# Nanobody mutations at an acidic surface of a Rieske protein

A loop phenylalanine stands out among the aspartates and glutamates of this site on the Rieske 2Fe-2S domain-containing protein from Thiospirillum jenense. All structures and binding outcomes here are predictions, with no affinity measurements behind them.

Target sequence: MVAVAWVNELAEGQFKQVEVNGQAFIIAEAHGLIYALADQCGHEDYPLSYGCIHGDTIKCSLHGSRFDLLTGFPLDEPAELPVPVYRVVVGFDRVWIDPREPVDPEEYYHEVKGY

Starting nanobody (VHH): QVQLQESGGGLVQAGGSLRLSCAASEHISSFYAMGWFRQAPGKEREFVAAILRVGDRTYYADSVKGRFTISRDNAKRTQYLQMSSLKPEDTAVYYCAALNGPGPLTRRKSYDYWGQGTQVTVSS

Computed backbone of the complex, before any changes:
């Protein structure tokens, strides 16, 4: 786990780009939850962090495709593949991620939400 | 093969409500998403609503947002479309669909399985 942000530097509907070992991530807050996604729009090397958050989605400024913040799943063409999502833990006023491996959104959501 | 069967369509006056159901031959929790599309005569089949397996996240076409609600009941292998404040423009055949891959949710061709459709007619 790597600390990537202070909890107080995020606000509802905002995100921050962070870099860990040369790999870029987005740390986003929406509806009281904190998400971590790869900073890329689909399979291309375009930063998703140039986009904007709308509700539970982030919209890529290059393609206009929206992605669900929880799962990384694309809503709109031309995106066809999910953006990888990462485990987030909040503790000691910090946001921590595990940058080594994306999570399976279903397993992660079940674990975090208790389903 | 996966089979989907819609029900609950019919004739309703403008401003009225209907609830569509879609029964699946398999557990709907095995799909990445369930969705509803509609097709009016002479038009292409268009996205109406989708619900993701993960987190019950829901998405709607702008034309129905605030009036329609998609939901699901995994125990009954059924998804629902609650339609309210219906308009004549909502007149269409409504199709249930299931998506077995990661997306995109609003694209008709993303969906692998389809029902036969149920007619909804909204009179003025």
């Amino acid at each position: 786990m790597v600390a990537v942000a202070w909890v107080n530097e995020l606000a509802e509907g905002q995100f921050k780009q962070v870099e860990v070992n040369g790999q870029a991530f987005i740390i986003a807050e929406a509806h009281g939850l904190i998400y971590a996604l790869a900073d890329q729009c689909g399979h291309e090397d375009y930063p998703l962090s140039y986009g904007c958050i709308h509700g539970d989605t982030i919209k890529c400024s290059l393609h206009g495709s929206r992605f669900d913040l929880l799962t990384g799943f694309p809503l709109d063409e031309p995106a066809e593949l999910p953006v990888p999502v990462y485990r987030v833990v909040v503790g000691f006023d910090r946001v921590w991620i595990d940058p080594r491996e994306p999570v399976d959104p279903e397993e992660y959501y079940h674990e975090v939400k208790g389903y | 093969q996966v089979q989907l069967q819609e029900s609950g369509g019919g004739l309703v006056q403008a401003g009225g409500s209907l609830r569509l159901s879609c029964a699946a031959s398999e557990h709907i929790s095995s799909f990445y998403a369930m969705g509803w599309f509609r097709q009016a005569p002479g038009k292409e089949r268009e996205f109406v609503a989708a619900i993701l397996r993960v987190g019950d996240r829901t998405y709607y076409a702008d034309s129905v947002k605030g009036r329609f609600t998609i939901s699901r009941d995994n125990a009954k292998r059924t998804q629902y479309l609650q339609m309210s404040s219906l308009k004549p423009e909502d007149t269409a055949v409504y199709y249930c669909a299931a998506l077995n891959g990661p997306g995109p949710l609003t694209r008709r061709k993303s969906y692998d399985y389809w029902g036969q459709g149920t007619q909804v007619t909204v009179s003025s």

Numbering is sequential along each chain. Each design mutates the reference, the best binder so far, and is compared with it.

## The CDR3 loop and neighboring CDR2 positions

G103F in CDR3 ranks worse than the starting nanobody. Like the glycine, the phenylalanine only grazes target Pro74 and Glu80. Binder Pro102 gains contact with target Phe73, but binder Pro104 loses target Glu77.

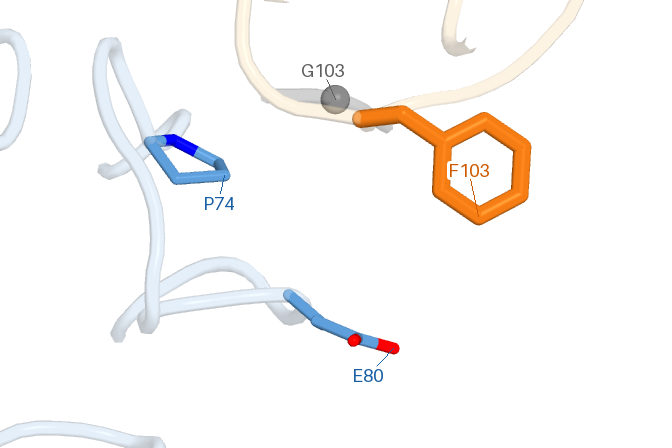
G103F near target Pro74 and Glu80, with the old side chain gray, the new one orange and target residues blue. Dashes in these pictures mark polar contacts in a single prediction; the description keeps to bonds found in a majority of the models.

P104I is strongly disfavored by the calculation. The proline lies against the target loop from Pro74 to Glu77, and the isoleucine variant cannot be placed reliably. The rigid ring may hold CDR3 in a matching shape.

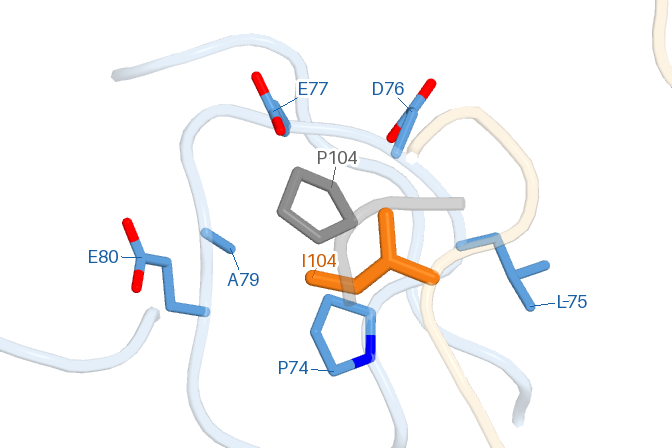
P104I beside target Pro74, Leu75, Asp76 and Glu77.

R57L, L105I and T106M together come out far behind in the prediction, without a dependable pose. The mutations remove the charge that pairs binder Arg57 with target Asp56 and Asp68, and the hydroxyl that links binder Thr106 to target Asp76. Either loss could contribute.

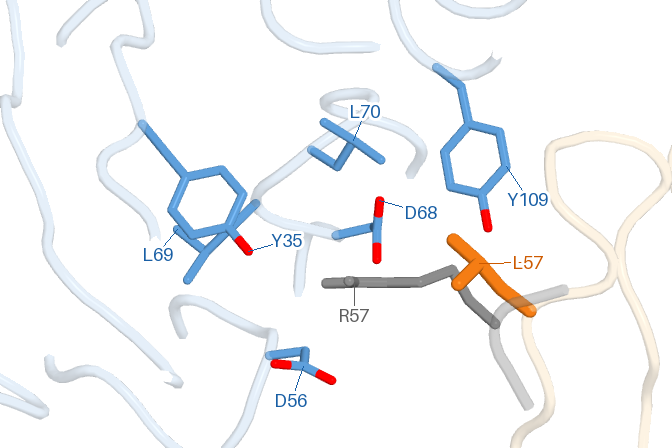
R57L near target Asp56, Asp68 and Leu70.

With G55P, G103P and T106S, predicted binding is much weaker, and no clear complex emerges. Serine keeps a hydroxyl that could still serve target Leu75 and Asp76, so backbone restriction by the prolines is a plausible, though unisolated, cause.

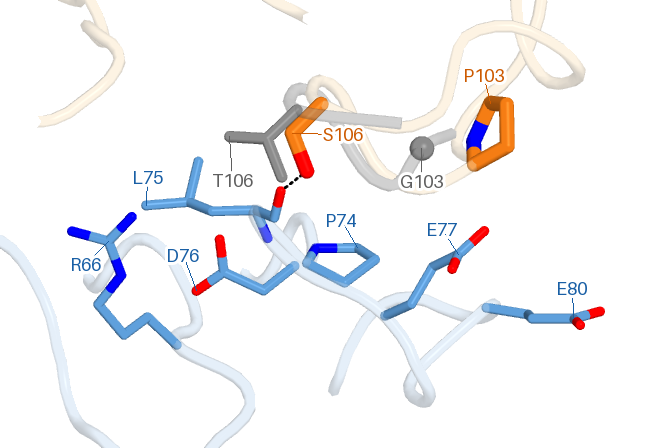
T106S and G103P along target Pro74, Leu75 and Asp76.

L105H is expected to reduce affinity sharply. The leucine rests on target Leu75 while its main chain hydrogen bonds to the target backbone at Pro74 and Leu75. The variant has no trustworthy pose; a polar ring may fit poorly beside this close pairing.

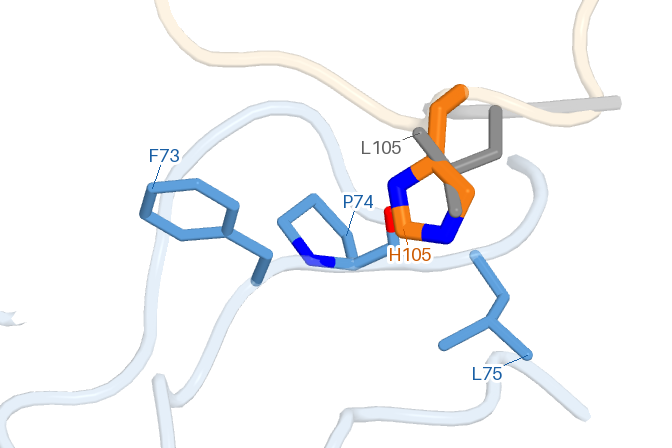
L105H beside target Phe73, Pro74 and Leu75.

The combination of G55H, Y59K and T106Y ranks far worse and leaves the binding mode uncertain. Binder Tyr59 normally contacts target Thr57 and Leu75 and hydrogen bonds to target Asp68. Lysine complements that charge but lacks the ring, while the other mutations add bulk.

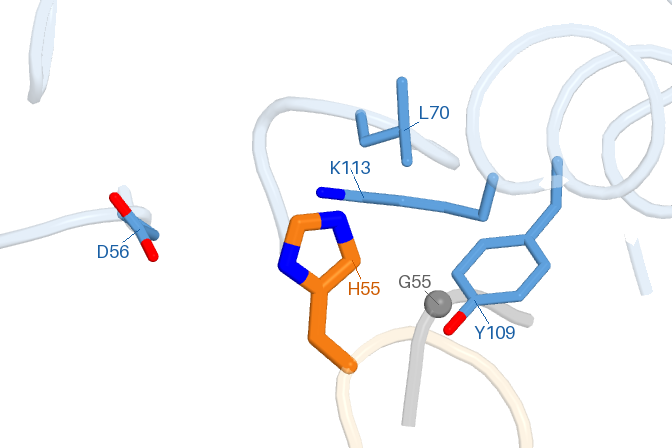
G55H near target Leu70 and Tyr109.

Y32K in CDR1, with P102L and G103F in CDR3, ranks better and becomes the reference. Binder Tyr32 and Pro102 contact target Phe73 and Pro82, respectively, whereas their replacements make no lasting contact. Binder Phe103 now covers both of those residues and target Pro74. Since G103F alone is disfavored, the accompanying mutations probably give its ring access to this nonpolar patch.

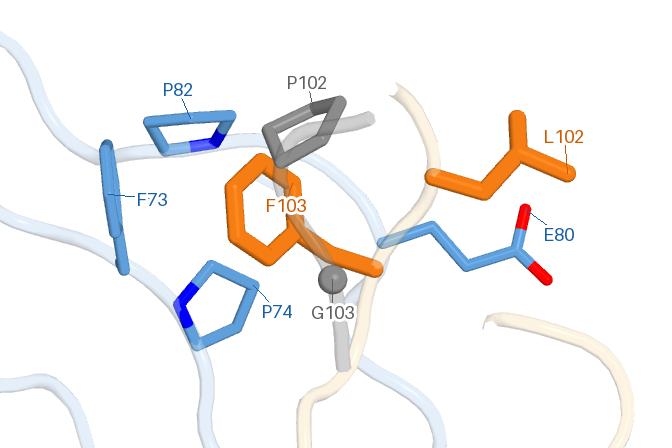
G103F and P102L near target Phe73, Pro74 and Pro82.

## CDR2 and the surface around target Asp68

G55Y comes out far behind the new reference in the prediction. Where glycine only brushes target Leu70 and Tyr109, tyrosine contacts target Leu33, Leu70 and Tyr115. However, binder Arg57 loses the hydrogen bond it makes to target Tyr35 in the reference, suggesting that the bulk disturbs CDR2.

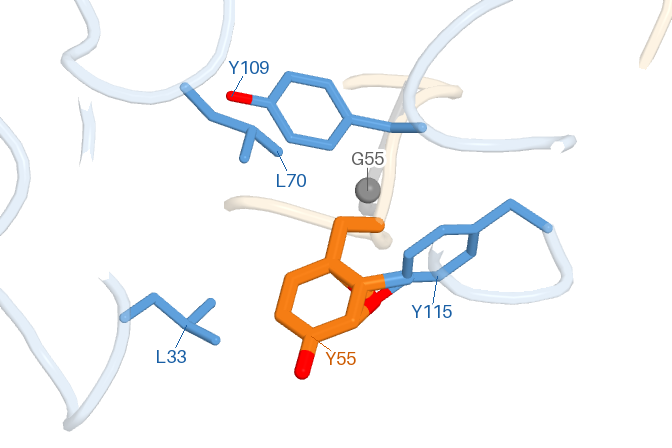
G55Y among target Leu33, Leu70, Tyr109 and Tyr115.

The calculation strongly disfavors R53G, Y59W and R107V together. Removing the arginines eliminates salt bridges to target Glu106, Glu77 and Glu80, although tryptophan preserves the hydrogen bond to target Asp68. The pose shifts, and binder Val54 leaves target Leu70 and Thr71. Lost charge pairing is a likely contributor.

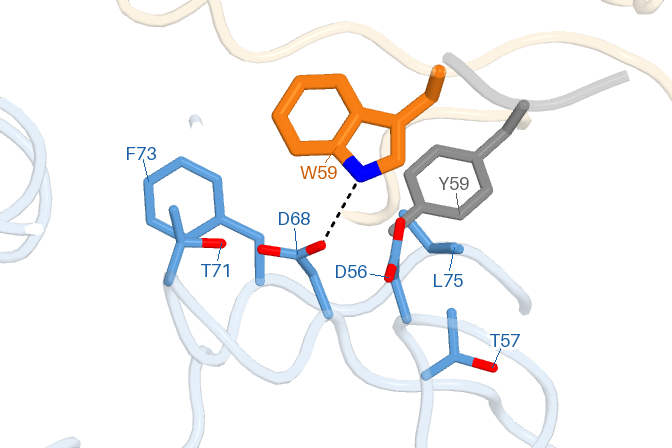
Y59W near target Thr57, Asp68 and Leu75.

R57E, Y59R and L105M are expected to reduce affinity greatly, and the complex cannot be modelled with confidence. Glutamate would put negative charge beside target Asp56 and Asp68, so repulsion is plausible, though the other mutations may also matter.

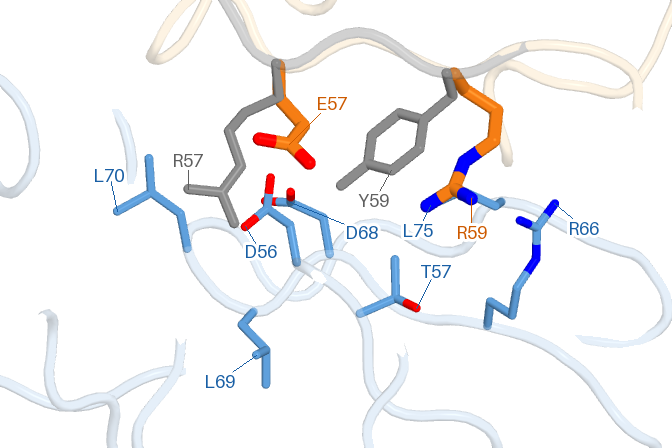
R57E and Y59R laid onto the earlier pose, near target Asp56, Asp68 and Leu75.

For the adjacent mutations R53G, V54D and G55L, predicted binding is much weaker. The salt bridge to target Glu106 disappears, and binder position 54 trades its packing around target Leu70, Thr71 and Tyr109 for a hydrogen bond to target His110. Binder Leu55 reaches target Tyr109 and binder Asp56 pairs with target Lys113, apparently without compensating.

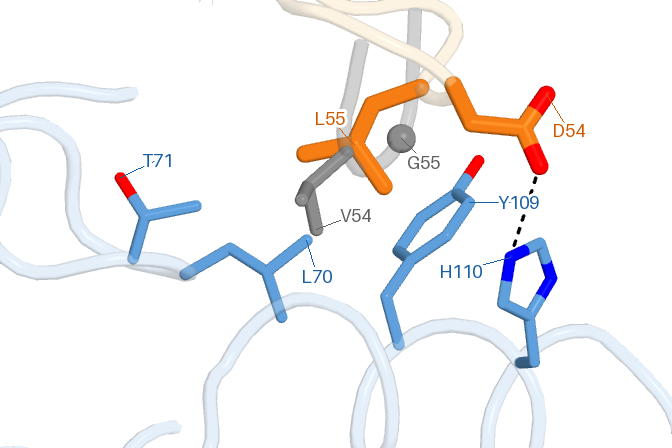
V54D and G55L near target Leu70, Tyr109 and His110, with the old binder laid onto the new pose.

R57H is favored by the calculation and is carried forward. Histidine gives up arginine's salt bridges and its hydrogen bonds to target Tyr35 and Asp56, but stays against target Asp56, Asp68 and Leu70 and hydrogen bonds to Asp68. Meanwhile, binder Lys32 gains contact with target Phe73 and a salt bridge to target Glu106. The compact ring may let the wider interface settle more favorably.

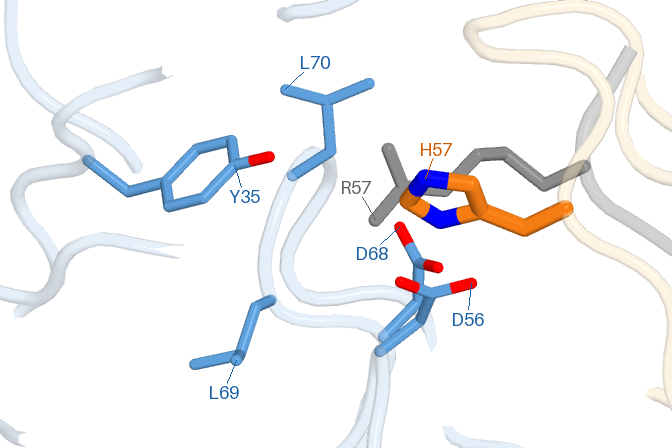
R57H near target Tyr35, Asp56, Asp68 and Leu70.

## The target Phe73 patch and its flanks

L52I, G55Y and F103Y rank far worse than the updated reference. Isoleucine keeps leucine's contacts with target Asp68 and Phe73, and binder Tyr55 again reaches target Leu33. Binder Tyr103, however, only skims target Phe73 and Pro74 and loses Pro82. Its hydroxyl may suit this patch poorly, but G55Y is already strongly disfavored alone.

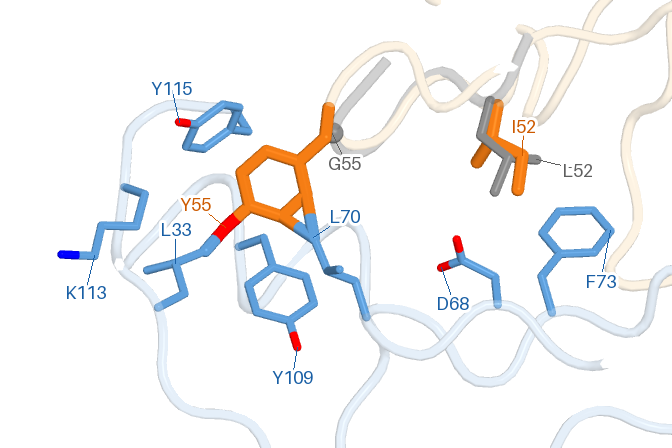
G55Y and L52I near target Leu33, Asp68, Leu70 and Phe73.

With R53Y, F103I and P104T, the design falls far behind in the prediction. Binder position 53 loses its salt bridge to target Glu106, and isoleucine fails to reproduce phenylalanine's packing. Threonine hydrogen bonds to the backbone of target Ala79, but binder Leu105 loses its backbone bond to target Leu75, suggesting a distorted CDR3.

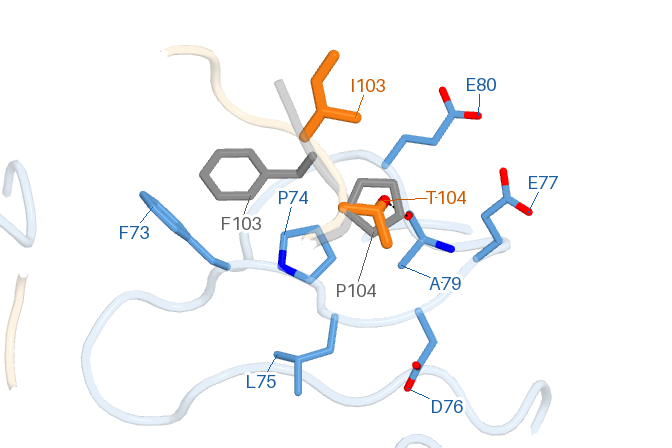
P104T and F103I near target Phe73, Pro74, Leu75 and Ala79.

H57Y is expected to reduce affinity markedly and yields no reliable complex. Tyrosine can also donate a hydrogen bond, so its greater length may be the difficulty where histidine fits against target Asp68 and Leu70.

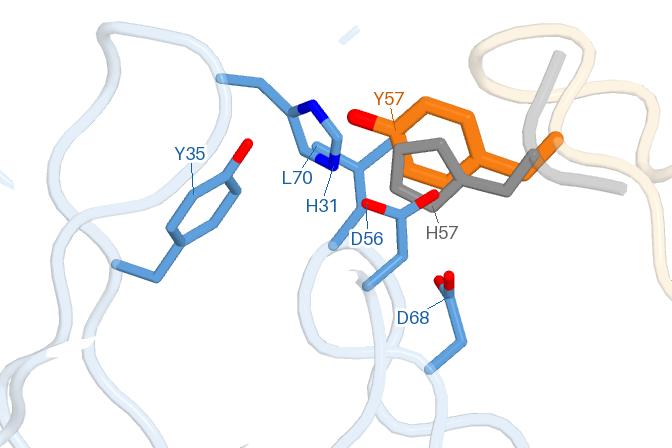
H57Y near target Tyr35, Asp56, Asp68 and Leu70.

K32E, V54T and L105G are heavily disfavored by the calculation, with no well-defined pose. They reverse the charge facing target Glu106, add polarity beside target Leu70 and Tyr109, and remove the side chain resting on target Leu75. Their effects cannot be separated.

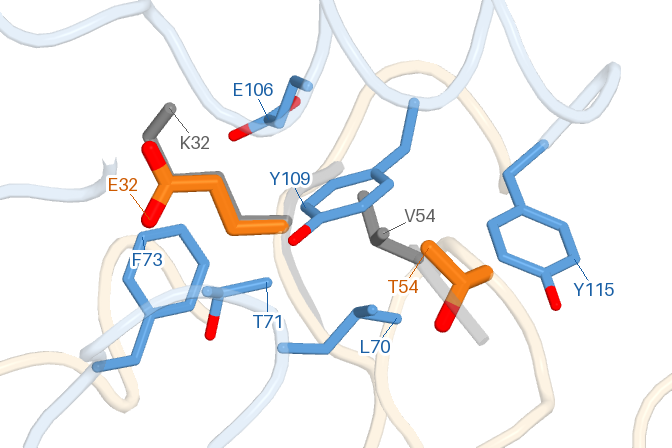
V54T and K32E laid onto the earlier pose, near target Leu70, Phe73 and Glu106.

L105W ranks far worse, and its placement is uncertain. Tryptophan is largely hydrophobic yet fares poorly, as histidine does, suggesting that leucine's shape matters beside target Pro74 and Leu75.

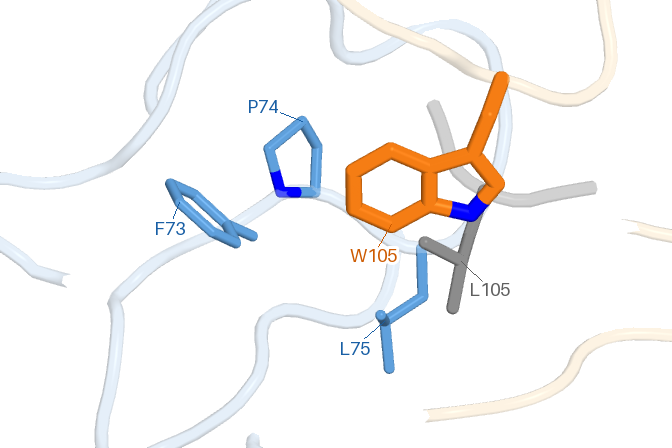
L105W beside target Phe73, Pro74 and Leu75.

After H57S, Y59A and P104I, predicted binding is far weaker, without a credible pose. The CDR2 rings that hydrogen bond to target Asp68 are removed, although P104I, strongly disfavored alone, could account for the result.

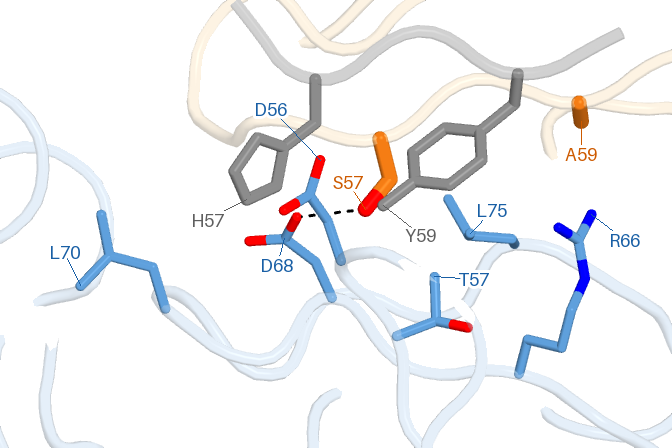
H57S and Y59A near target Thr57, Asp68 and Leu75.

## The whole interface

The best design carries Y32K, R57H, P102L and G103F. It ranks far better than the starting nanobody, and its interface is predicted with moderate confidence.

Final sequence: QVQLQESGGGLVQAGGSLRLSCAASEHISSFKAMGWFRQAPGKEREFVAAILRVGDHTYYADSVKGRFTISRDNAKRTQYLQMSSLKPEDTAVYYCAALNGLFPLTRRKSYDYWGQGTQVTVSS

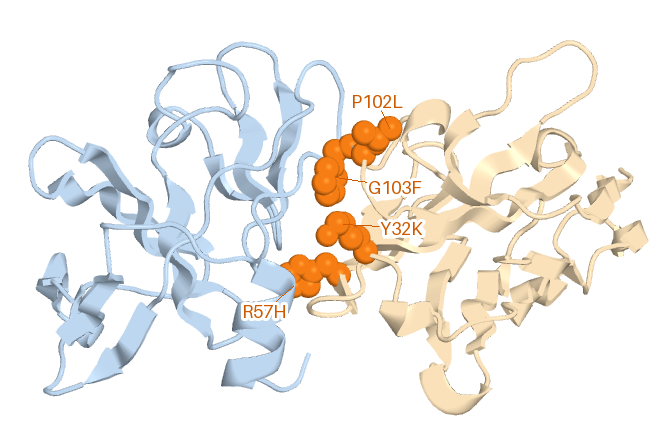
The final complex, with the target pale blue, the binder pale orange and side chains that differ from the start shown as orange spheres.

The predictions favor a CDR3 that follows the target backbone at Pro74 and Leu75, with proline at binder position 104, leucine at 105 and threonine at 106. Binder Phe103 covers the target's Phe73, Pro74 and Pro82 patch when accompanied by Lys32 and Leu102. In CDR2, they favor nonpolar Leu52 and Val54, glycine at 55, and His57 and Tyr59 as hydrogen-bond partners for target Asp68. Binder Lys32, Arg53 and Arg107 supply positive charge to the target's glutamates.

The clearest substitutions to avoid in the binder are tyrosine at 55 or 57, isoleucine at 104, and histidine or tryptophan at 105. Acidic residues at 32, 54 or 57 and removal of Arg53 or Arg107 are also disfavored, although that evidence comes only from combined mutations.